The target was a RelE/ParE family toxin from an alphaproteobacterial type II toxin-antitoxin system: MRLRYTRTALRQIEDALSYTAVRSPQGAAGMRERILAAAALVQDHPRAAQANSRPNTRRVALTPYPYVLFYRIAADEVVITRLRHAARRPLSEARRS

The starting binder was a 122-residue nanobody: EVKLVESGGGLVQPGGSLRLSCAASGFTVSKFVMAWYRQTPGKQRDLVADILPDGSTSYGDSVKGRFTISRDNTKNTVYLQMNSLKPEDTAVYYCTAIDFELIAKPGGGRSWGQGTQVTVSS

Predicted structure:
């Protein structure tokens, strides 16, 4: 499948990397590699990651980093849509215990 | 120790069939994404088929309807049934196990076997 990033996702990724790089340049480099590895795997295996509550959307935790990468599956492409800090569960998941 | 051993490759005529096996040890195949990739000389590895922990499968466009991925959890083994083989299916076939939680570790969250050669010749 084709892999594409939204403008929002690119901005969020750059912001997170820049924030991390201020405190740890090595940590930012590792996080960049983790993001690239996750993107490559979801491109090949788009339905492997945990389903989100919304249709056609999925999430991948970027362990050990405190971020979650979000993507959606279209007919012939995977679109990386967001990168969010994993500080709180999404509201849509609050009903799961 | 994670280990994957592919077998079942060989020489076959066009229109023939082969069944590839991927015997796994050190992990449970039903807990990971299991996949077959293939590689011809000078090209990148192409995804052939995958099977997810929930049992759902997907296939590359060039093999849909001809190839079937399956797994036998009692033997901890993944299979690729290849029917209606064509010369363009000639490649080294690799089995892989993908752990999305281990992507950040050395090895990239993937484990690979050594591969098995499939040759389809007219």
């Amino acid at each position: 499948m084709r892999l594409r990033y939204t403008r929002t996702a690119l901005r969020q990724i750059e912001d997170a990397l820049s924030y991390t790089a201020v405190r740890s340049p090595q940590g930012a480099a590792g996080m960049r590699e983790r993001i690239l590895a996750a993107a490559a795997l979801v491109q090949d295996h788009p339905r492997a990651a945990q389903a989100n509550s919304r249709p056609n959307t999925r999430r991948v935790a970027l362990t050990p980093y405190p971020y979650v990468l979000f993507y959606r599956i279209a007919a012939d492409e995977v679109v990386i849509t967001r990168l969010r800090h994993a500080a709180r569960r999404p509201l849509s998941e609050a009903r799961r215990s | 120790e994670v280990k994957l051993v592919e077998s079942g490759g060989g020489l076959v005529q066009p229109g023939g069939s082969l069944r590839l096996s991927c015997a796994a040890s050190g992990f449970t195949v039903s807990k990971f994404v299991m996949a077959w990739y293939r590689q011809t000389p000078g090209k990148q590895r192409d995804l052939v088929a995958d099977i997810l922990p929930d049992g759902s499968t997907s296939y590359g466009d060039s093999v849909k309807g001809r190839f079937t991925i399956s797994r036998d959890n009692t033997k901890n083994t993944v299979y690729l049934q290849m029917n209606s083989l064509k010369p363009e299916d000639t490649a080294v076939y690799y089995c892989t196990a993908i752990d999305f939680e281990l992507i950040a570790k050395p090895g990239g969250g993937r484990s690979w076997g050594q591969g098995t050669q499939v040759t389809v010749s007219s």

The site comprised target residues R34, A37, A38, L41 and D44 in helices, A49, V60 and A61 in strands, and H45, P46, R47, A48, L62 and T63 in loops. Nanobody numbering is sequential. All structures and binding outcomes here were predicted by computer, not measured. The starting design had no reliable placement on the target.

The first mutant, F32V in CDR1 with I103F in CDR3, scored above the start. A defined pose emerged, with F103 lying against target R34, A37, A38 and L41 and making a backbone hydrogen bond to R34. V32 had no consistent contact. The small alanines plausibly left room for a ring against the helix, though neither replacement was tested alone. Both were kept.

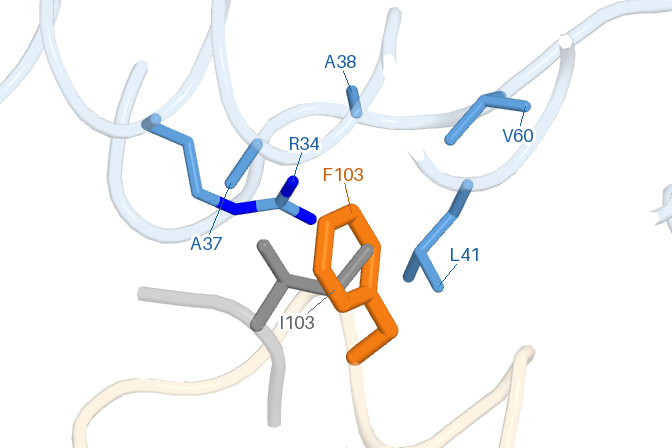
I103F is shown with target R34, A37, A38 and L41, the old side chain in gray, the new in orange and the target residues in blue. These views use one predicted model apiece and draw its polar contacts as dashes; the text follows the consensus of the predictions, so the two can differ.

Adding L52Y in CDR2 and F100M in CDR3 was computed to be favorable. L52 had rested against target R47 and A48, whereas Y52 met H45 and R47 and hydrogen-bonded to the R47 backbone. M100 retained the phenylalanine's contacts with target L41, A48 and A49 and exchanged H45 for V60. The added hydrogen bond, the flexible hydrophobic chain or both may have helped. The pair was carried forward.

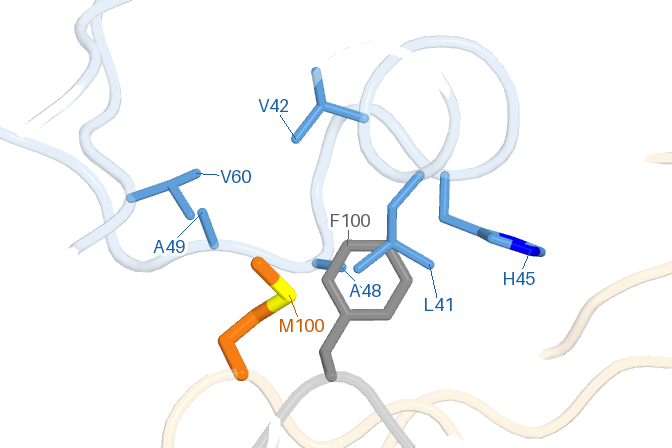
F100M is shown with target L41, H45, A48, A49 and V60.

With Y52N and F103R, predicted binding was far weaker than for the best design so far. The nanobody no longer settled into a clear pose. Asparagine was probably too short to stand in for tyrosine along the target loop, and arginine brought positive charge to a mostly nonpolar patch beside target R34. Neither was retained.

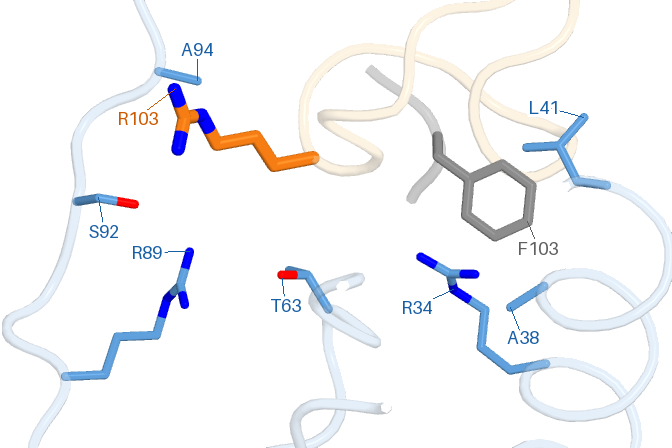
F103R, laid onto the earlier design's pose, appears with target R34, A38, L41 and T63.

V33M in CDR1 with L102Y in CDR3 underperformed by a wide margin in silico and was dropped. V33 had touched target A48, while L102 had no regular partner. Methionine may have crowded a space suited to valine, but the mutant's placement was too uncertain to tell.

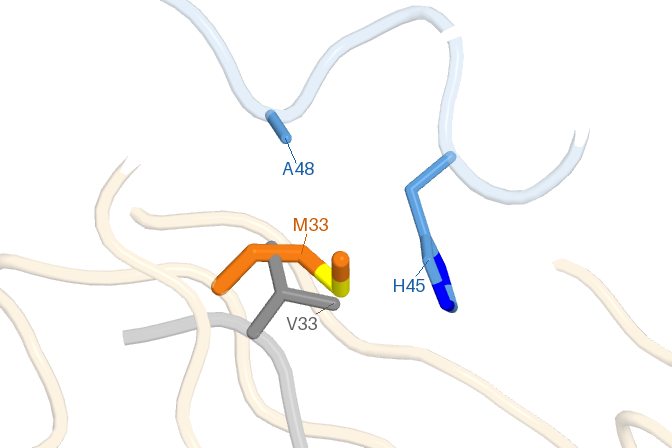
V33M is shown beside target H45 and A48.

S56Y in CDR2 with R110P in CDR3 scored below the best design so far and was discarded. S56 had hydrogen-bonded to target R47, and R110 had leaned on target L41. The mutant had no dependable pose. A bulky ring could have disrupted the serine's bond, or proline could have distorted CDR3.

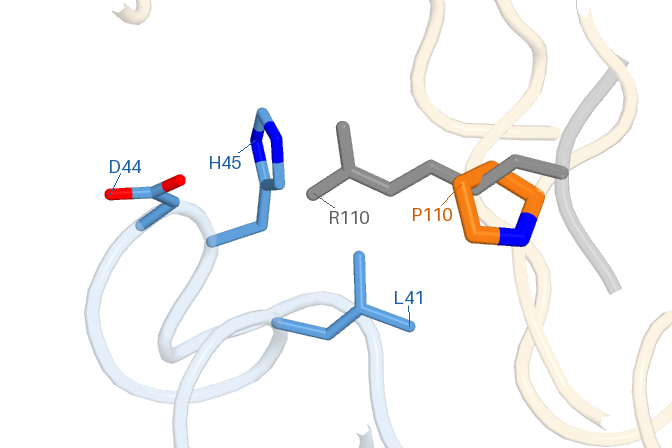
R110P is shown with target L41, D44 and H45.

R110Y alone was favored by the calculation and adopted. Tyrosine contacted target L41 as arginine had, perhaps offering the leucine a better nonpolar face. The pose also moved: binder M100 left target A48 and A49 for R34 and A38, gaining a backbone hydrogen bond to R34, while Y52 lost its bond to the target R47 backbone.

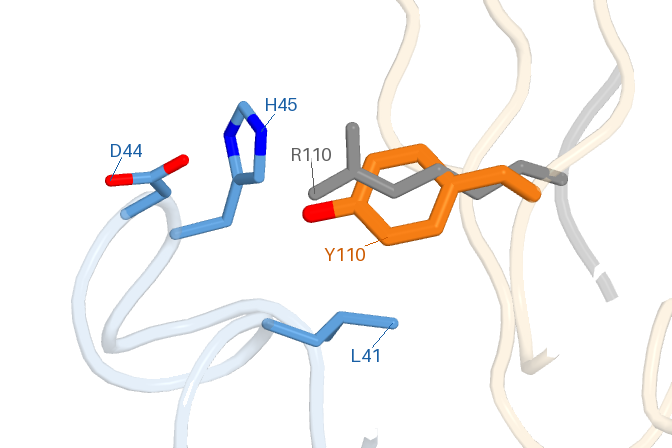
R110Y is shown with target L41, D44 and H45.

Y110F made predicted binding much weaker, so tyrosine stayed. Phenylalanine still touched target L41, but the nanobody shifted. Its M100 returned to target A48 and A49, giving up R34 and A38, and its D54 formed a salt bridge with target R47. The tyrosine hydroxyl appeared to matter, although no hydrogen bond from it to the target explained why.

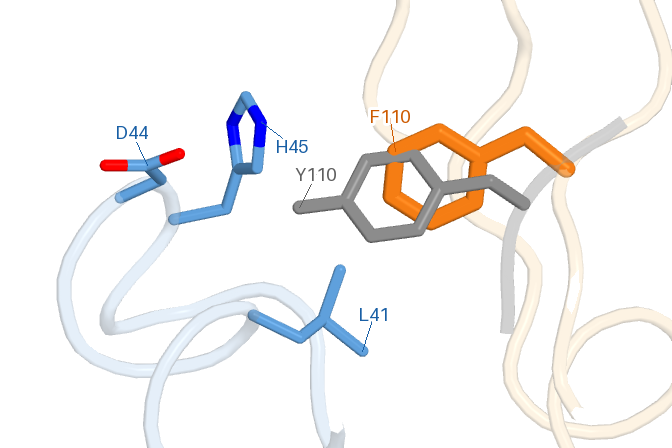
Y110F is shown with target L41, D44 and H45.

The mutant combining A35S in CDR1 with Y52D was strongly disfavored by the calculation and set aside. A35 had only grazed target H45, whereas Y52 had covered H45 and R47. No convincing pose remained. Aspartate might have paired with the target arginine, but any such attraction apparently could not offset losing the ring and adding a polar serine.

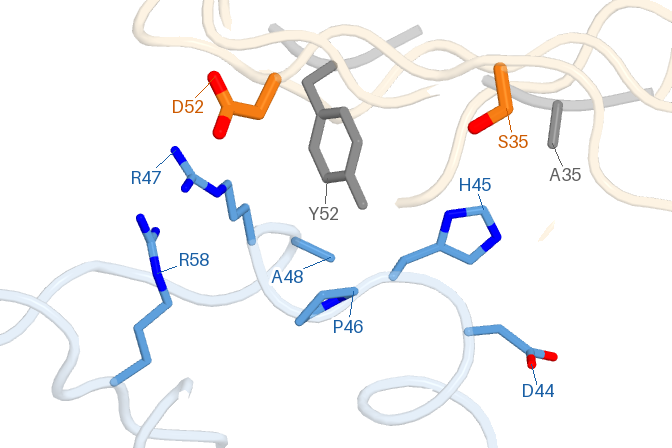
Y52D and A35S are shown with target D44, H45, P46, R47 and A48.

S58G in CDR2 with A104G in CDR3 outperformed the best design so far in silico and replaced it. Before and after, position 58 lacked a stable contact and position 104 merely brushed target R34 and T63. Elsewhere, Y52 regained its bond to the target R47 backbone, F103 picked up target R34, and M100 moved to target A48 from R34 and A38. Glycine's backbone freedom may have allowed this shift. The hydrogen bond from M100 to target R34 was lost, so it seemed dispensable.

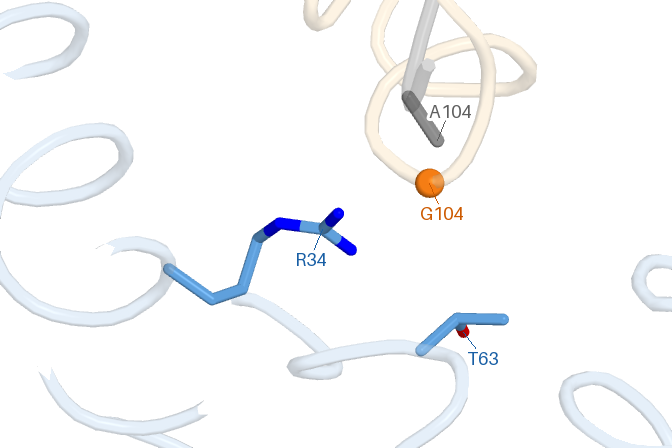
A104G is shown near target R34 and T63.

Restoring two starting residues, Y52L and Y110R, scored far below the best design so far. L52 touched target R47 and A48 without the backbone hydrogen bond, and R110 only skimmed target L41 and H45. Binder S56 lost its bond to target R47, and M100 traded target V60 for A49. This agreed with the earlier gains involving these tyrosines, and both stayed.

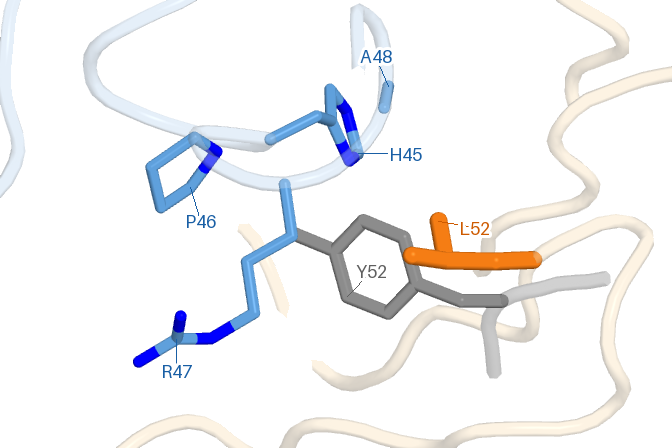
Y52L is shown with target H45, P46, R47 and A48.

D50Y in CDR2 with F103Y was computed to be highly unfavorable and was rejected. D50 had nestled against target H45 and hydrogen-bonded to it, while F103 had spanned target R34, A37, A38, L41 and V60. The mutant could not be placed reliably. Excess bulk beside the histidine or a hydroxyl buried in the nonpolar patch could each have been responsible.

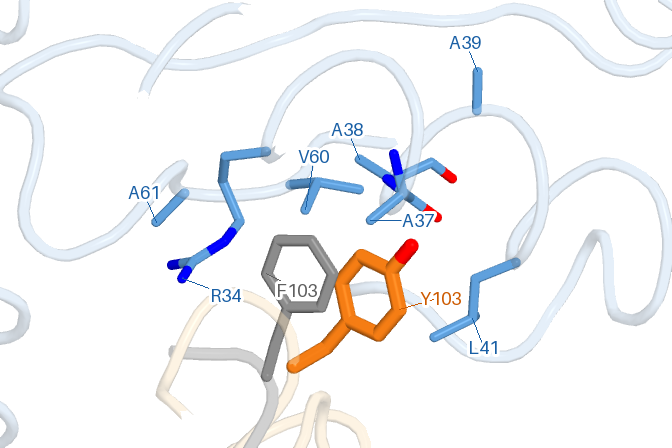
F103Y, laid onto the earlier design's pose, appears with target R34, A37, A38, L41 and V60.

For S56G with Y110F, predicted binding was far weaker, and neither was kept. Glycine lost the serine's hydrogen bond to target R47. F110 stayed on target L41, but binder I98 came off it. New contacts, from Y52 to target A48 and through a backbone hydrogen bond from G104 to target R34, did not compensate. Since Y110F had been costly alone, the share due to S56G was unclear.

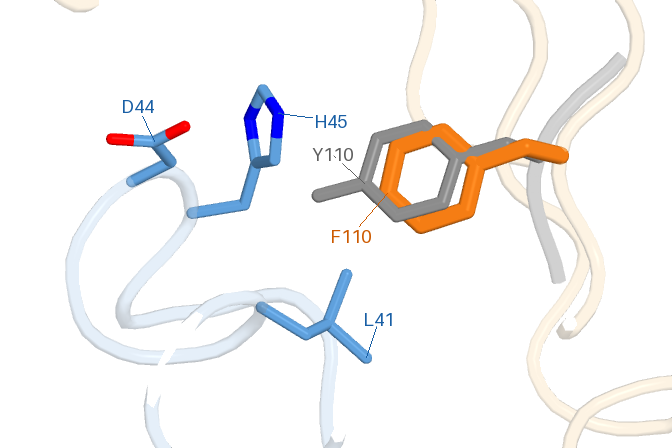
Y110F appears beside target L41, D44 and H45.

The single replacement L102K scored far below the best design so far and was dropped. Neither side chain held a lasting target contact. Binder I98 lost target L41, and M100 gained target A49. These changes did not readily explain so large an effect; leucine may have supported the shape of CDR3.

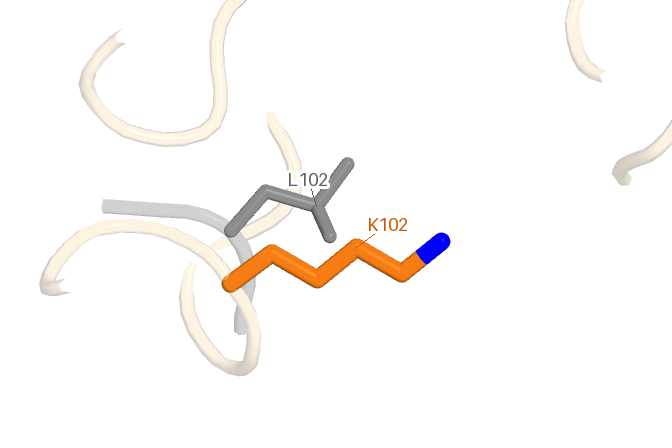
L102K is shown with no target residue close enough to be drawn.

F103M with Y110F greatly underperformed in silico and was not retained. The pose became uncertain. Both original rings had contacted target L41, and methionine, though hydrophobic, may have lacked the flat surface suited to the helix. Y110F again prevented a clean attribution.

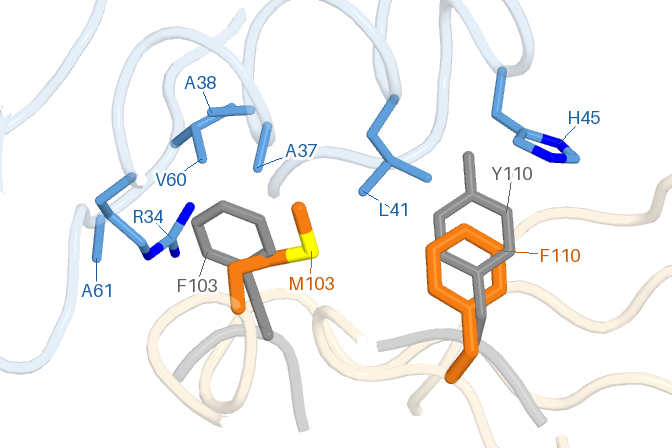
F103M and Y110F are shown with target R34, A37, A38, L41, H45 and V60.

Y52L with E101G in CDR3 was heavily disfavored by the calculation and discarded. It removed the tyrosine that had engaged target H45 and R47, and left no well-defined pose. E101 had no persistent contact, although glycine there might have loosened the loop.

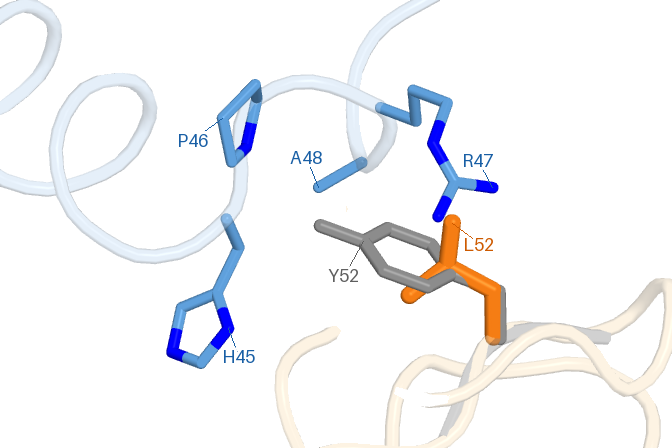
Y52L, laid onto the earlier design's pose, appears with target H45, P46, R47 and A48.

K105E in CDR3 scored about level with the best design so far, which was left unchanged. Neither lysine nor glutamate engaged the target consistently, which probably explained why reversing the charge mattered so little.

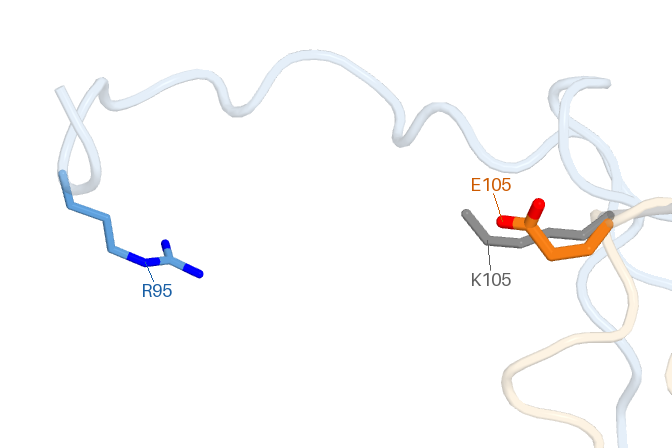
K105E is shown with target R95.

G104Y with G108M, both in CDR3, was computed to be very unfavorable and was not adopted. The glycines had made only glancing contacts. Y104 now pressed against target T63, and M108 against target E33, R34 and A37, but F103 lost target R34 and A37, and M100 lost target A48. The added bulk seemed to compete with more useful contacts.

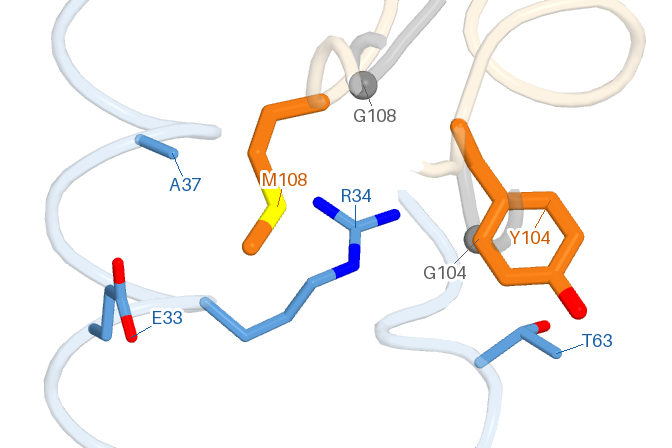
G108M and G104Y are shown with target E33, R34, A37 and T63.

The best design overall carried F32V, L52Y, S58G, F100M, I103F, A104G and R110Y, scored far above the start and had a confidently predicted interface: EVKLVESGGGLVQPGGSLRLSCAASGFTVSKVVMAWYRQTPGKQRDLVADIYPDGSTGYGDSVKGRFTISRDNTKNTVYLQMNSLKPEDTAVYYCTAIDMELFGKPGGGYSWGQGTQVTVSS

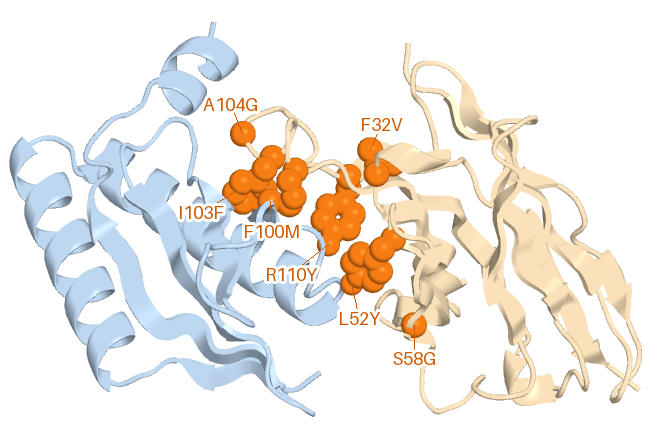
The whole final complex is shown with the target in pale blue, the binder in pale orange and side chains that differ from the start as orange spheres.

The predictions favored a binder that covered the target's nonpolar patch with hydrophobic CDR3 side chains. F103 lay across target R34, A37, A38, L41 and V60, flexible M100 reached target L41, A48 and V60, and I98 and Y110 also gathered around target L41. At position 110, tyrosine was preferred to both arginine and phenylalanine.

Along the neighboring polar stretch, they favored hydrogen-bonding partners: Y52 for the backbone of target R47, S56 for the same arginine, D50 for target H45, and framework Y37 for target D44 and H45. Binder V33 and framework L47 added nonpolar contact around that histidine. Leucine was preferred to lysine at 102, and glycines at 58 and 104 were favored as a pair, despite little direct contact.

The calculations argued against giving up Y52, F103 or Y110, and against adding bulk at binder positions 33, 50, 56, 104 and 108, although most of those warnings came from paired replacements whose individual effects remained unresolved.